Nanobody design against an endonuclease domain-containing protein

The target was an endonuclease domain-containing protein from Actinomycetes: MGRVDMLVGSRLVIEVDSVAHHTDASAYSNDRRRDLELVSRGYLVVRITWHQVMYDWERVEQHILEIVGAGDHLGRVRAA

The starting nanobody, numbered sequentially along its chain, was: QVQLVESGGGLVQAGGSLRLSCAASGYTDSIFIMGWFRQAPGKEREGVAAMTTAGGETLYADSVKGRFTISRDKGKNTVYLQMDSLKPEDTATYYCAAHTAVIIDGRNRHWGQGTQVTVSS

Computed backbone of the complex, before any changes:
């Protein structure tokens, strides 16, 4: 599975948006292609914006807690 | 426990420079973002600069872009904020922050105690 920003448990991937995707259509498309590839292998993908990191982290944190509390960060994923 | 200790704050004249440091210790394996926030009296805490630990991608608030540089020392679990061309409006308490992928002490974001930066005109 290539480099991810963070893997929580066996299946929850946390990715931070590429800074370049706001100024480069290629970077935007690459982020979305990567999300699709991960989801197709059974990962849950949470993609976080820099705005959320800087100004809205409490909401992101609450959602991560809900996923982990439900055990949804655990489970089988398919090898590449 | 994740512990963050800031240093490097102080009093400086406008146009001057300071370098802030933040040393992370304890359970640091799950840190995936480190950054700097600031809070002036009577204002809400605001993001200043942040970087990802895996790829080293950085982001800056518009108000500091081109003047501040965030960097990291991999060998020491230390993040820095180089602040150049300081202005009186940069006066604030600066806080180091670390975002963790797992819950530690009931949270995914951890704060240092803060270091005061005062820029006089």
């Amino acid at each position: 599975m290539g480099r991810v920003d963070m893997l929580v448990g066996s299946r929850l991937v946390i990715e931070v948006d590429s800074v370049a995707h706001h100024t480069d259509a290629s970077a935007y498309s690459n982020d979305r292609r990567r999300d699709l590839e991960l989801v197709s292998r059974g990962y849950l993908v949470v993609r976080i914006t820099w705005h959320q990191v800087m100004y809205d982290w409490e909401r992101v944190e609450q959602h991560i807690l809900e996923i982990v509390g439900a055990g949804d960060h655990l489970g089988r994923v398919r090898a590449a | 426990q994740v512990q963050l200790v800031e240093s490097g704050g102080g009093l400086v004249q406008a146009g001057g420079s300071l370098r802030l440091s933040c040393a992370a210790s304890g359970y640091t394996d799950s840190i995936f973002i480190m950054g700097w926030f600031r809070q002036a009296p009577g204002k809400e805490r605001e993001g200043v600069a942040a970087m990802t630990t895996a790829g080293g991608e950085t982001l800056y608030a518009d108000s500091v872009k081109g003047r501040f540089t965030i960097s990291r020392d991999k060998g020491k679990n230390t993040v820095y904020l180089q602040m150049d061309s300081l202005k009186p409006e940069d006066t604030a308490t600066y806080y180091c922050a670390a975002h963790t992928a797992v819950i530690i002490d009931g949270r995914n974001r951890h704060w240092g105690q803060g270091t005061q930066v005062t820029v006089s005109s």

All structures and outcomes here were model predictions, and none was tested experimentally.

In round 1, binding under I33G/T52Y was predicted to be impaired. Binder I33 in CDR1 had packed against target V16 and V53, and T52 in CDR2 against target V16 and W50. The variant could not be placed reliably; lost packing or crowding by tyrosine may have been responsible.

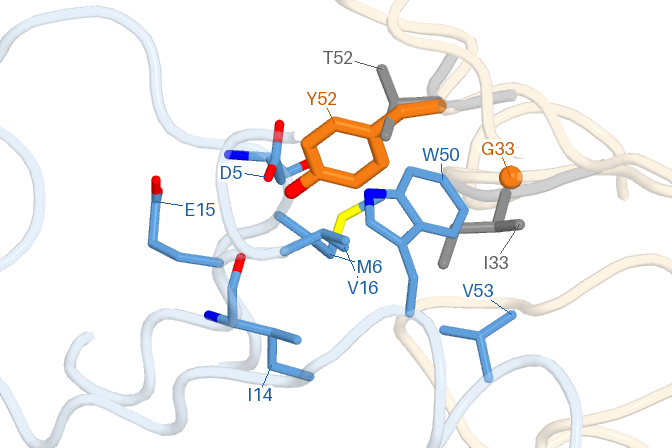
I33G/T52Y overlaid on the earlier pose near target V16, W50 and V53, with old side chains gray, new ones orange and target residues blue. Only one of the repeated predictions is pictured each time, with dashes for its possible hydrogen bonds; a bond that most other predictions lack is treated as absent in the text.

In round 2, D29E/S30D was expected to leave the interaction about the same. Both CDR1 positions only grazed target M6, before and after, so the starting design stayed.

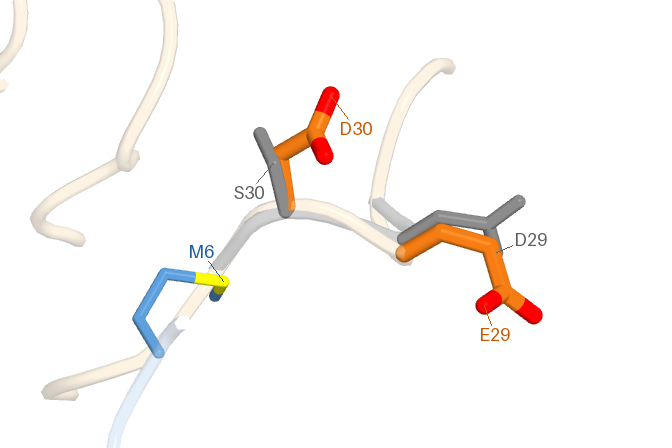
D29E/S30D beside target M6.

In round 3, G55D/E57L/N108G was predicted to roughly keep the starting affinity and was not adopted. In CDR2, D55 brought like charge near target D5, and L57 lost the hydrogen bond to the target's V19 backbone. In CDR3, G108 gave up packing but bonded through its backbone to target W57 and E61. New bonds from binder G47 and H99 may have compensated.

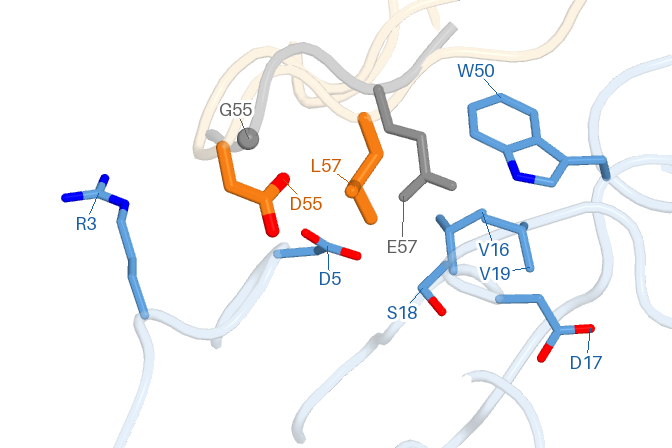
G55D/E57L near target D5, S18 and V19.

In round 4, F32I/A54H bound more weakly in the model, with no dependable pose. Binder F32 in CDR1 had covered the hydrophobic target residues M6, I14 and V16, which isoleucine may have been too small to span. A54 in CDR2 had contacted target R3, so either replacement could have mattered.

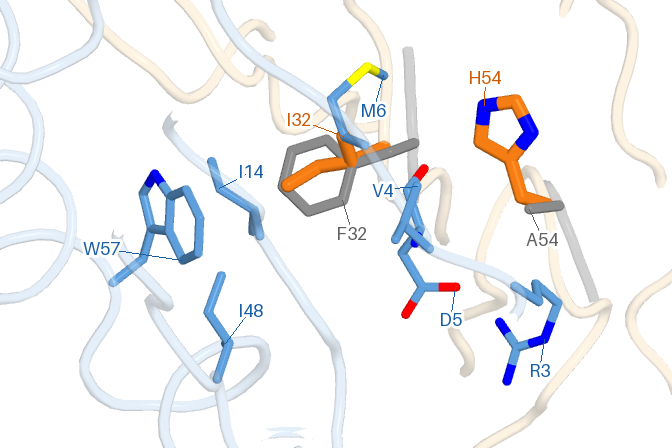
F32I/A54H near target R3, M6 and I14.

In round 5, predicted binding under T52A/T58A/N108S was essentially preserved, and the starting design remained. Binder A52 lost most of threonine's packing, while position 58 in CDR2 still just brushed target V19. Binder S108 hydrogen-bonded to target W57 and E61, perhaps offsetting the loss.

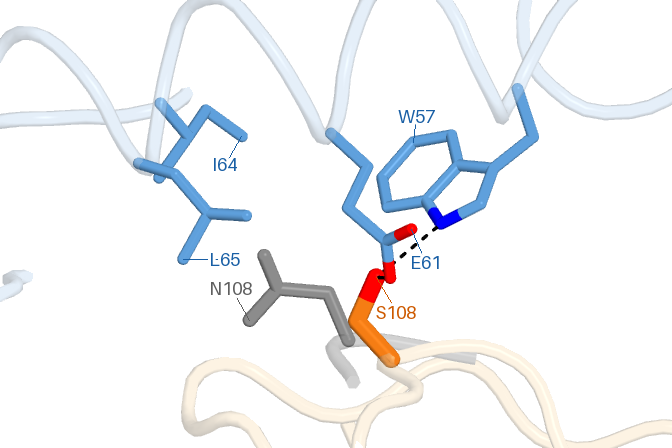
N108S beside target W57 and E61.

In round 6, F32Q/E57D/R109F was predicted to disfavour the interaction strongly, and no trustworthy pose emerged. It made the hydrophobic side chain at binder 32 polar, shortened the acid at 57, and removed R109 in CDR3, which had packed on target W57 and formed a salt bridge with target E58. Their effects could not be separated.

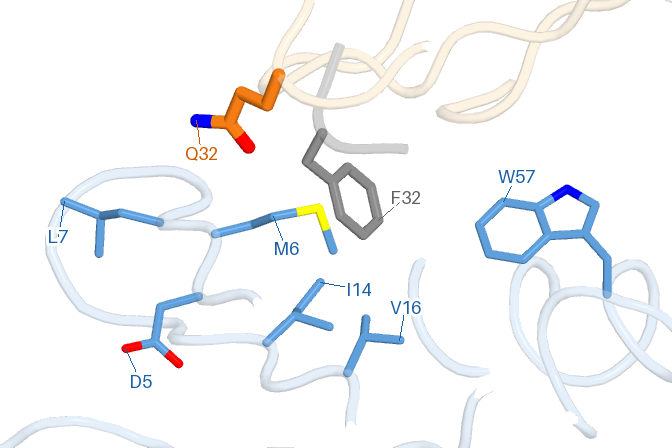
F32Q near target M6, I14 and V16.

In round 7, I33M/R109Y was expected to lose affinity, again without a reliable pose. Tyrosine could not supply arginine's charge to target E58, and flexible methionine may have fitted target V16 and V53 less well than isoleucine.

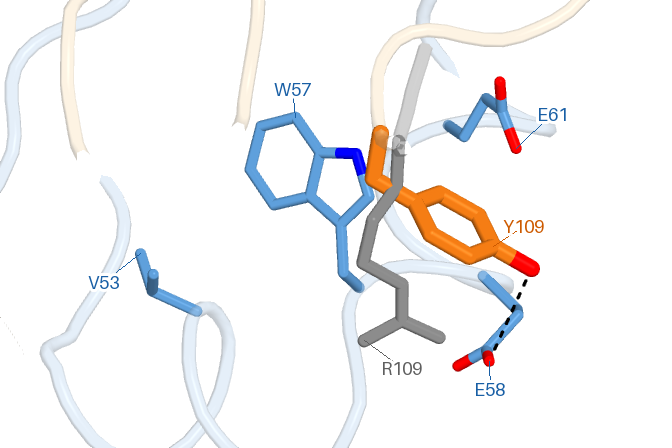
R109Y near target W57, E58 and E61.

In round 8, F32W/H99F/N108L bound far more strongly in the model and became the best design so far. Binder W32 kept the contacts with target M6, I14 and V16 and added D5. F99 in CDR3 reached target V53 as well as W57. Binder L108 kept the backbone bond to target E61 and traded packing on target W57 for I64. Broader hydrophobic coverage plausibly explained the gain, though no single replacement could be credited.

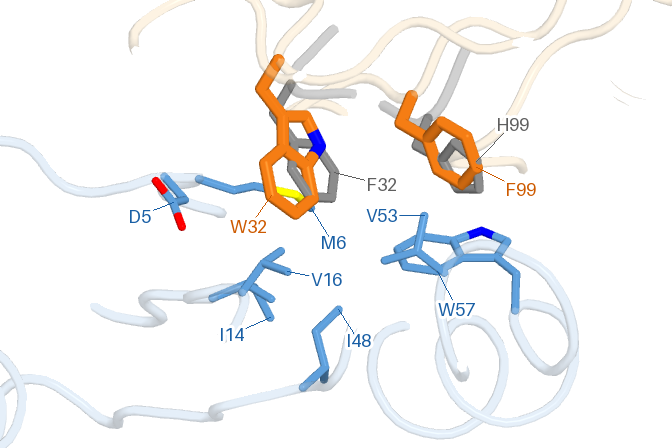
F32W/H99F among target M6, I14, V16, V53 and W57.

In round 9, predicted binding under G106M/R109V was severely impaired. Position 106 in CDR3 still only skimmed target L65. Binder V109 packed on target W57 and made a backbone bond to target E61, but the salt bridge to target E58 was gone. Together with rounds 6 and 7, this suggested that the charge mattered.

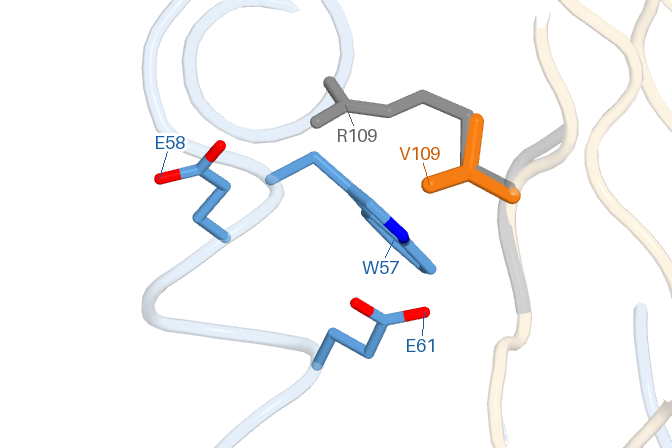
R109V beside target W57, E58 and E61.

In round 10, E57D/A101G was predicted to favour the interaction, and both replacements were carried forward. Binder D57 kept the bond to the target's V19 backbone, packed on target V19 and W50, and hydrogen-bonded to W50. G101 in CDR3 retained only light contact with target M6. The shorter acid seemed to fit well, pointing to its companions as the likelier problem in round 6.

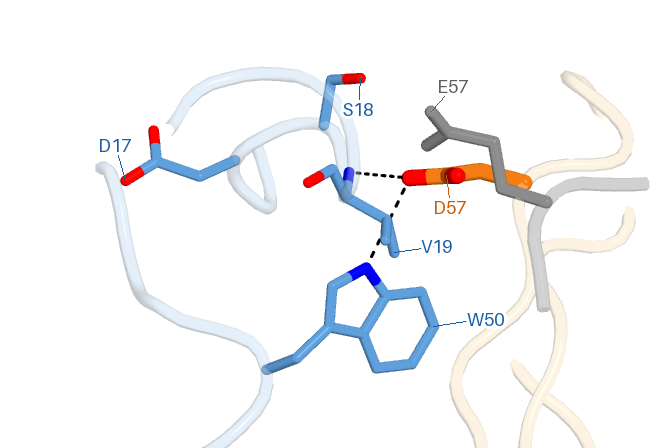
E57D near target V19 and W50.

In round 11, M51F/T58V was expected to keep about the affinity of the best design so far and was not retained. Both CDR2 positions were peripheral: F51 grazed target W50 as methionine had, and V58 lost its faint contact with target V19.

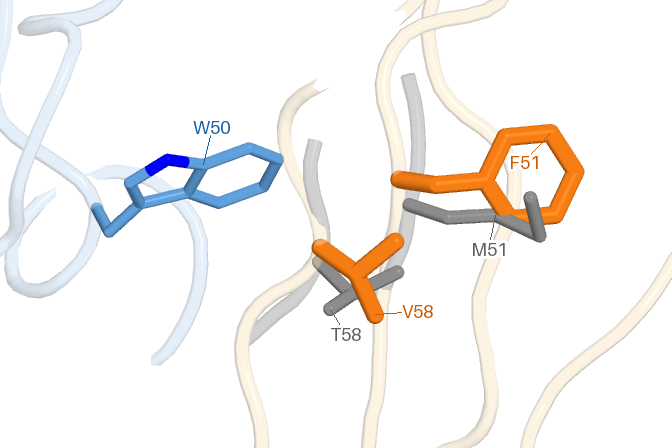
M51F/T58V near target W50.

In round 12, A50V/L108A bound more weakly in the model. V50 in CDR2 packed on target W50 and M54, as alanine had. Binder A108 touched target M6 but no longer packed on E61 or I64, and binder W32 lost target I14. Since small residues at 108 had been tolerated earlier, size alone did not explain the drop.

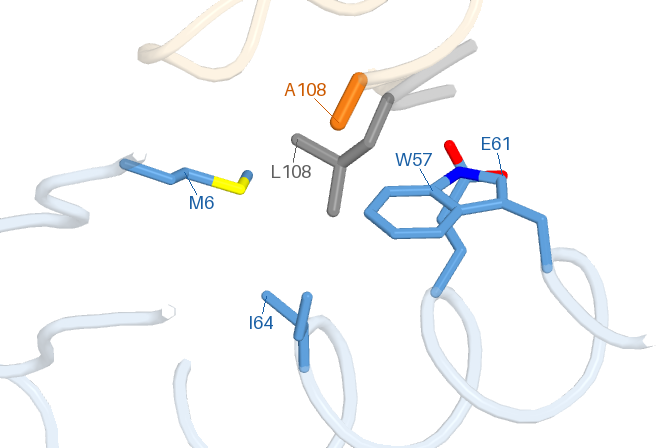
L108A near target M6, E61 and I64.

In round 13, binding under D57K/L108V was predicted to be greatly impaired. Binder K57 formed salt bridges with target D5 and E15 but abandoned target V19 and W50, while binder V108 did not reach target I64. The new charge pairs apparently could not make up for the lost fit.

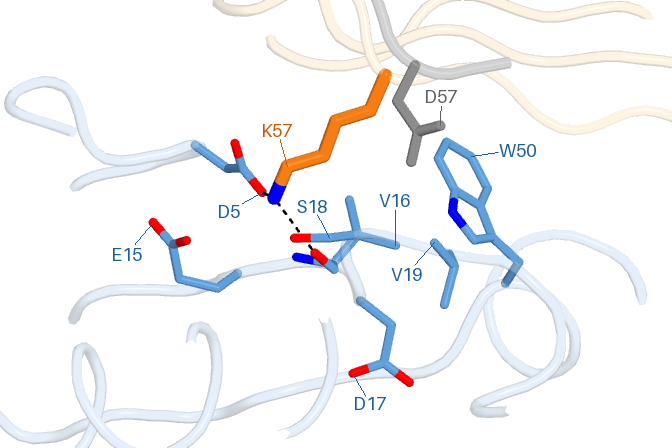
D57K among target D5, E15, V19 and W50.

In round 14, W32V/G101M was expected to disfavour the interaction strongly. Binder V32 touched target V4 and M6 but lost D5, I14 and V16, while binder M101 packed on target M6. The pose shifted, and binder R107 lost its salt bridge to target E61. This again suggested that position 32 needed a large ring.

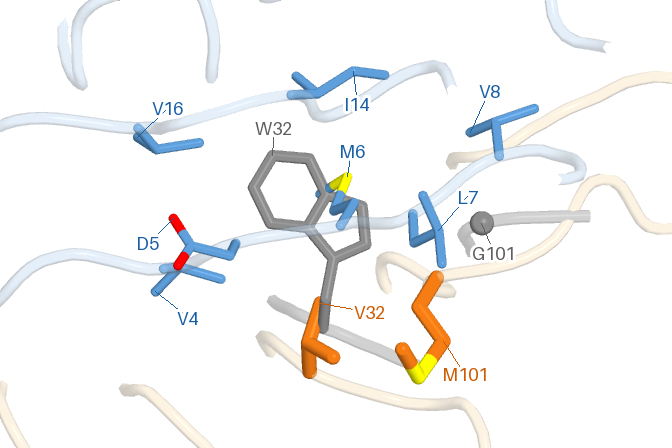
W32V/G101M near target V4, M6, I14 and V16.

In round 15, T52S/G106V/L108F was predicted to lose affinity. Binder F108 added contacts with target V8 and L65, but S52 largely let go of target W50, and V106 only brushed target L65. Binder I103 lost target V68 and the R107 salt bridge broke, so the bulkier CDR3 may have disturbed its own fit.

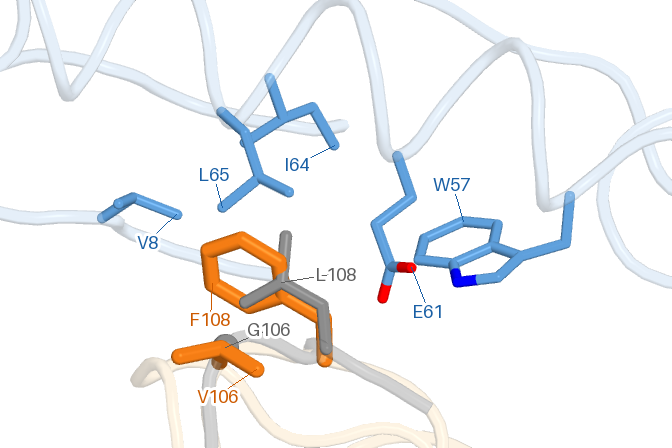
G106V/L108F near target V8, E61, I64 and L65.

In round 16, T52I/G106N bound more strongly in the model and became the best design so far. Binder I52 extended threonine's packing on target W50 to V4 and V16, and N106 packed on target L65. Binder I31 and W32 gained hydrogen bonds to the target backbone at R3 and V4, respectively. These gains probably outweighed the losses, which included the bond from binder D57 to target W50.

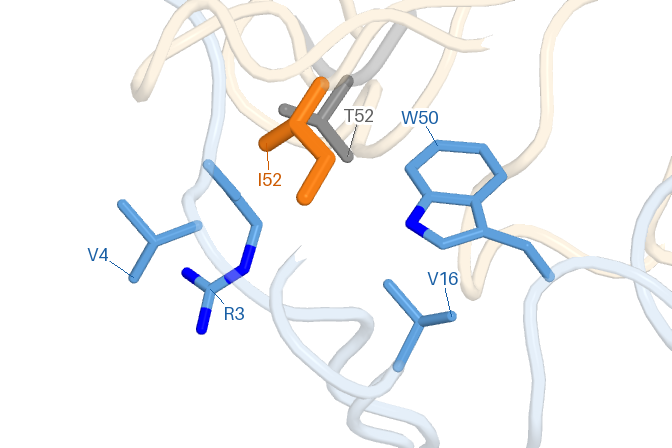
T52I among target V4, V16 and W50.

In round 17, predicted binding under D57M/L108K was sharply impaired. Binder M57, lacking a carboxylate, left target V19 for D5. Binder K108 lost both the packing on target I64 and the backbone bond to target E61. The pose moved, and the new CDR1 hydrogen bonds disappeared.

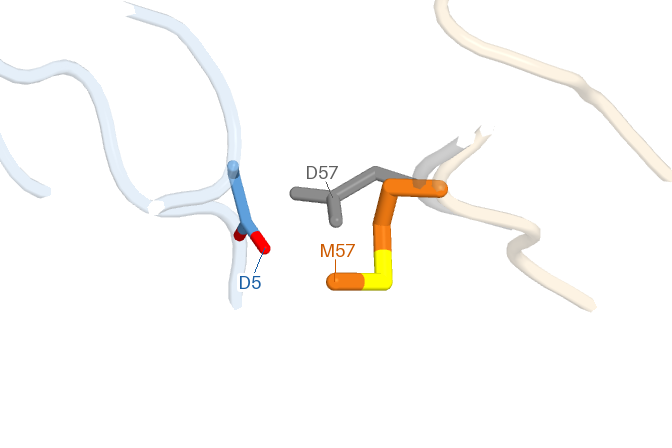
D57M near target D5, with the old binder overlaid on the new pose.

In round 18, D29S/G55E/V102E was expected to leave the interaction largely unaffected and was not kept. Binder positions 29 and 55 had only skirted the target's N-terminal segment, and 102 in CDR3 had no lasting contact. None of the new residues engaged the target steadily.

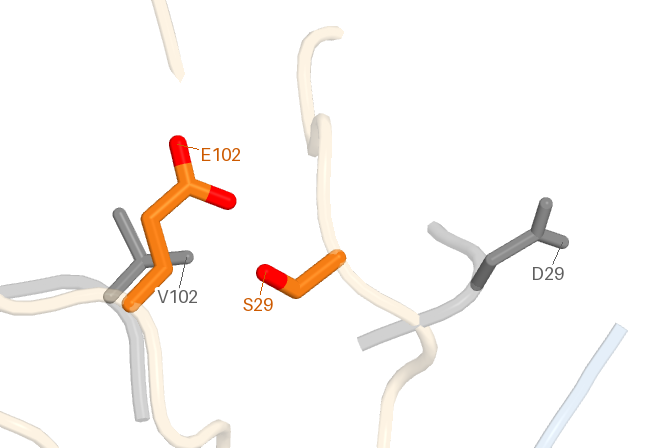
D29S/V102E with the old binder overlaid on the new pose and no target residue close enough to draw.

The best design overall came from round 16 and carried F32W/T52I/E57D/H99F/A101G/G106N/N108L. It was predicted to bind far better than the start, with a confidently modelled interface.

Its sequence was: QVQLVESGGGLVQAGGSLRLSCAASGYTDSIWIMGWFRQAPGKEREGVAAMITAGGDTLYADSVKGRFTISRDKGKNTVYLQMDSLKPEDTATYYCAAFTGVIIDNRLRHWGQGTQVTVSS

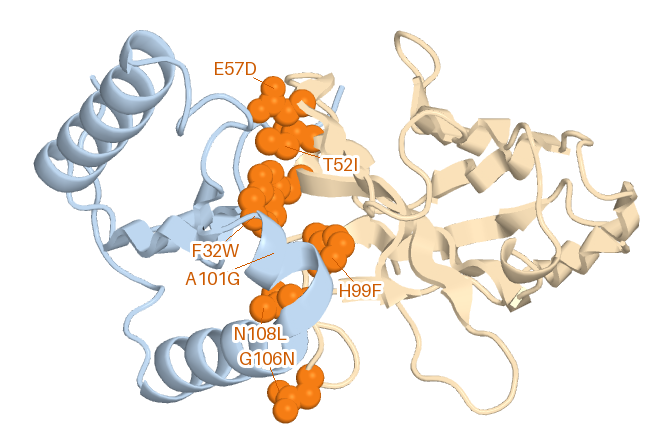
The final complex, with the target pale blue, the binder pale orange and side chains differing from the start as orange spheres.

The predictions favoured broad hydrophobic coverage of this target, though replacements were always tested in groups. They favoured tryptophan at binder 32 over target M6, I14 and V16, isoleucine at 52 against target V4, V16 and W50, and phenylalanine at 99 against target V53 and W57. Binder I33 on target W50 and V53, I103 on target L65 and V68, and L108 on target I64 extended that surface.

The favoured polar partners were aspartate at binder 57 for the target's V19 backbone, arginines at 109 and 107 for target E58 and E61, and the backbone of binder 108 for target E61. The predictions argued against smaller or polar residues at binder 32, replacing I33 or R109, and lysine or methionine at 57, and no substitute for L108 helped. Changes at the peripheral binder positions 29, 30, 51, 55, 58 and 102 made little predicted difference.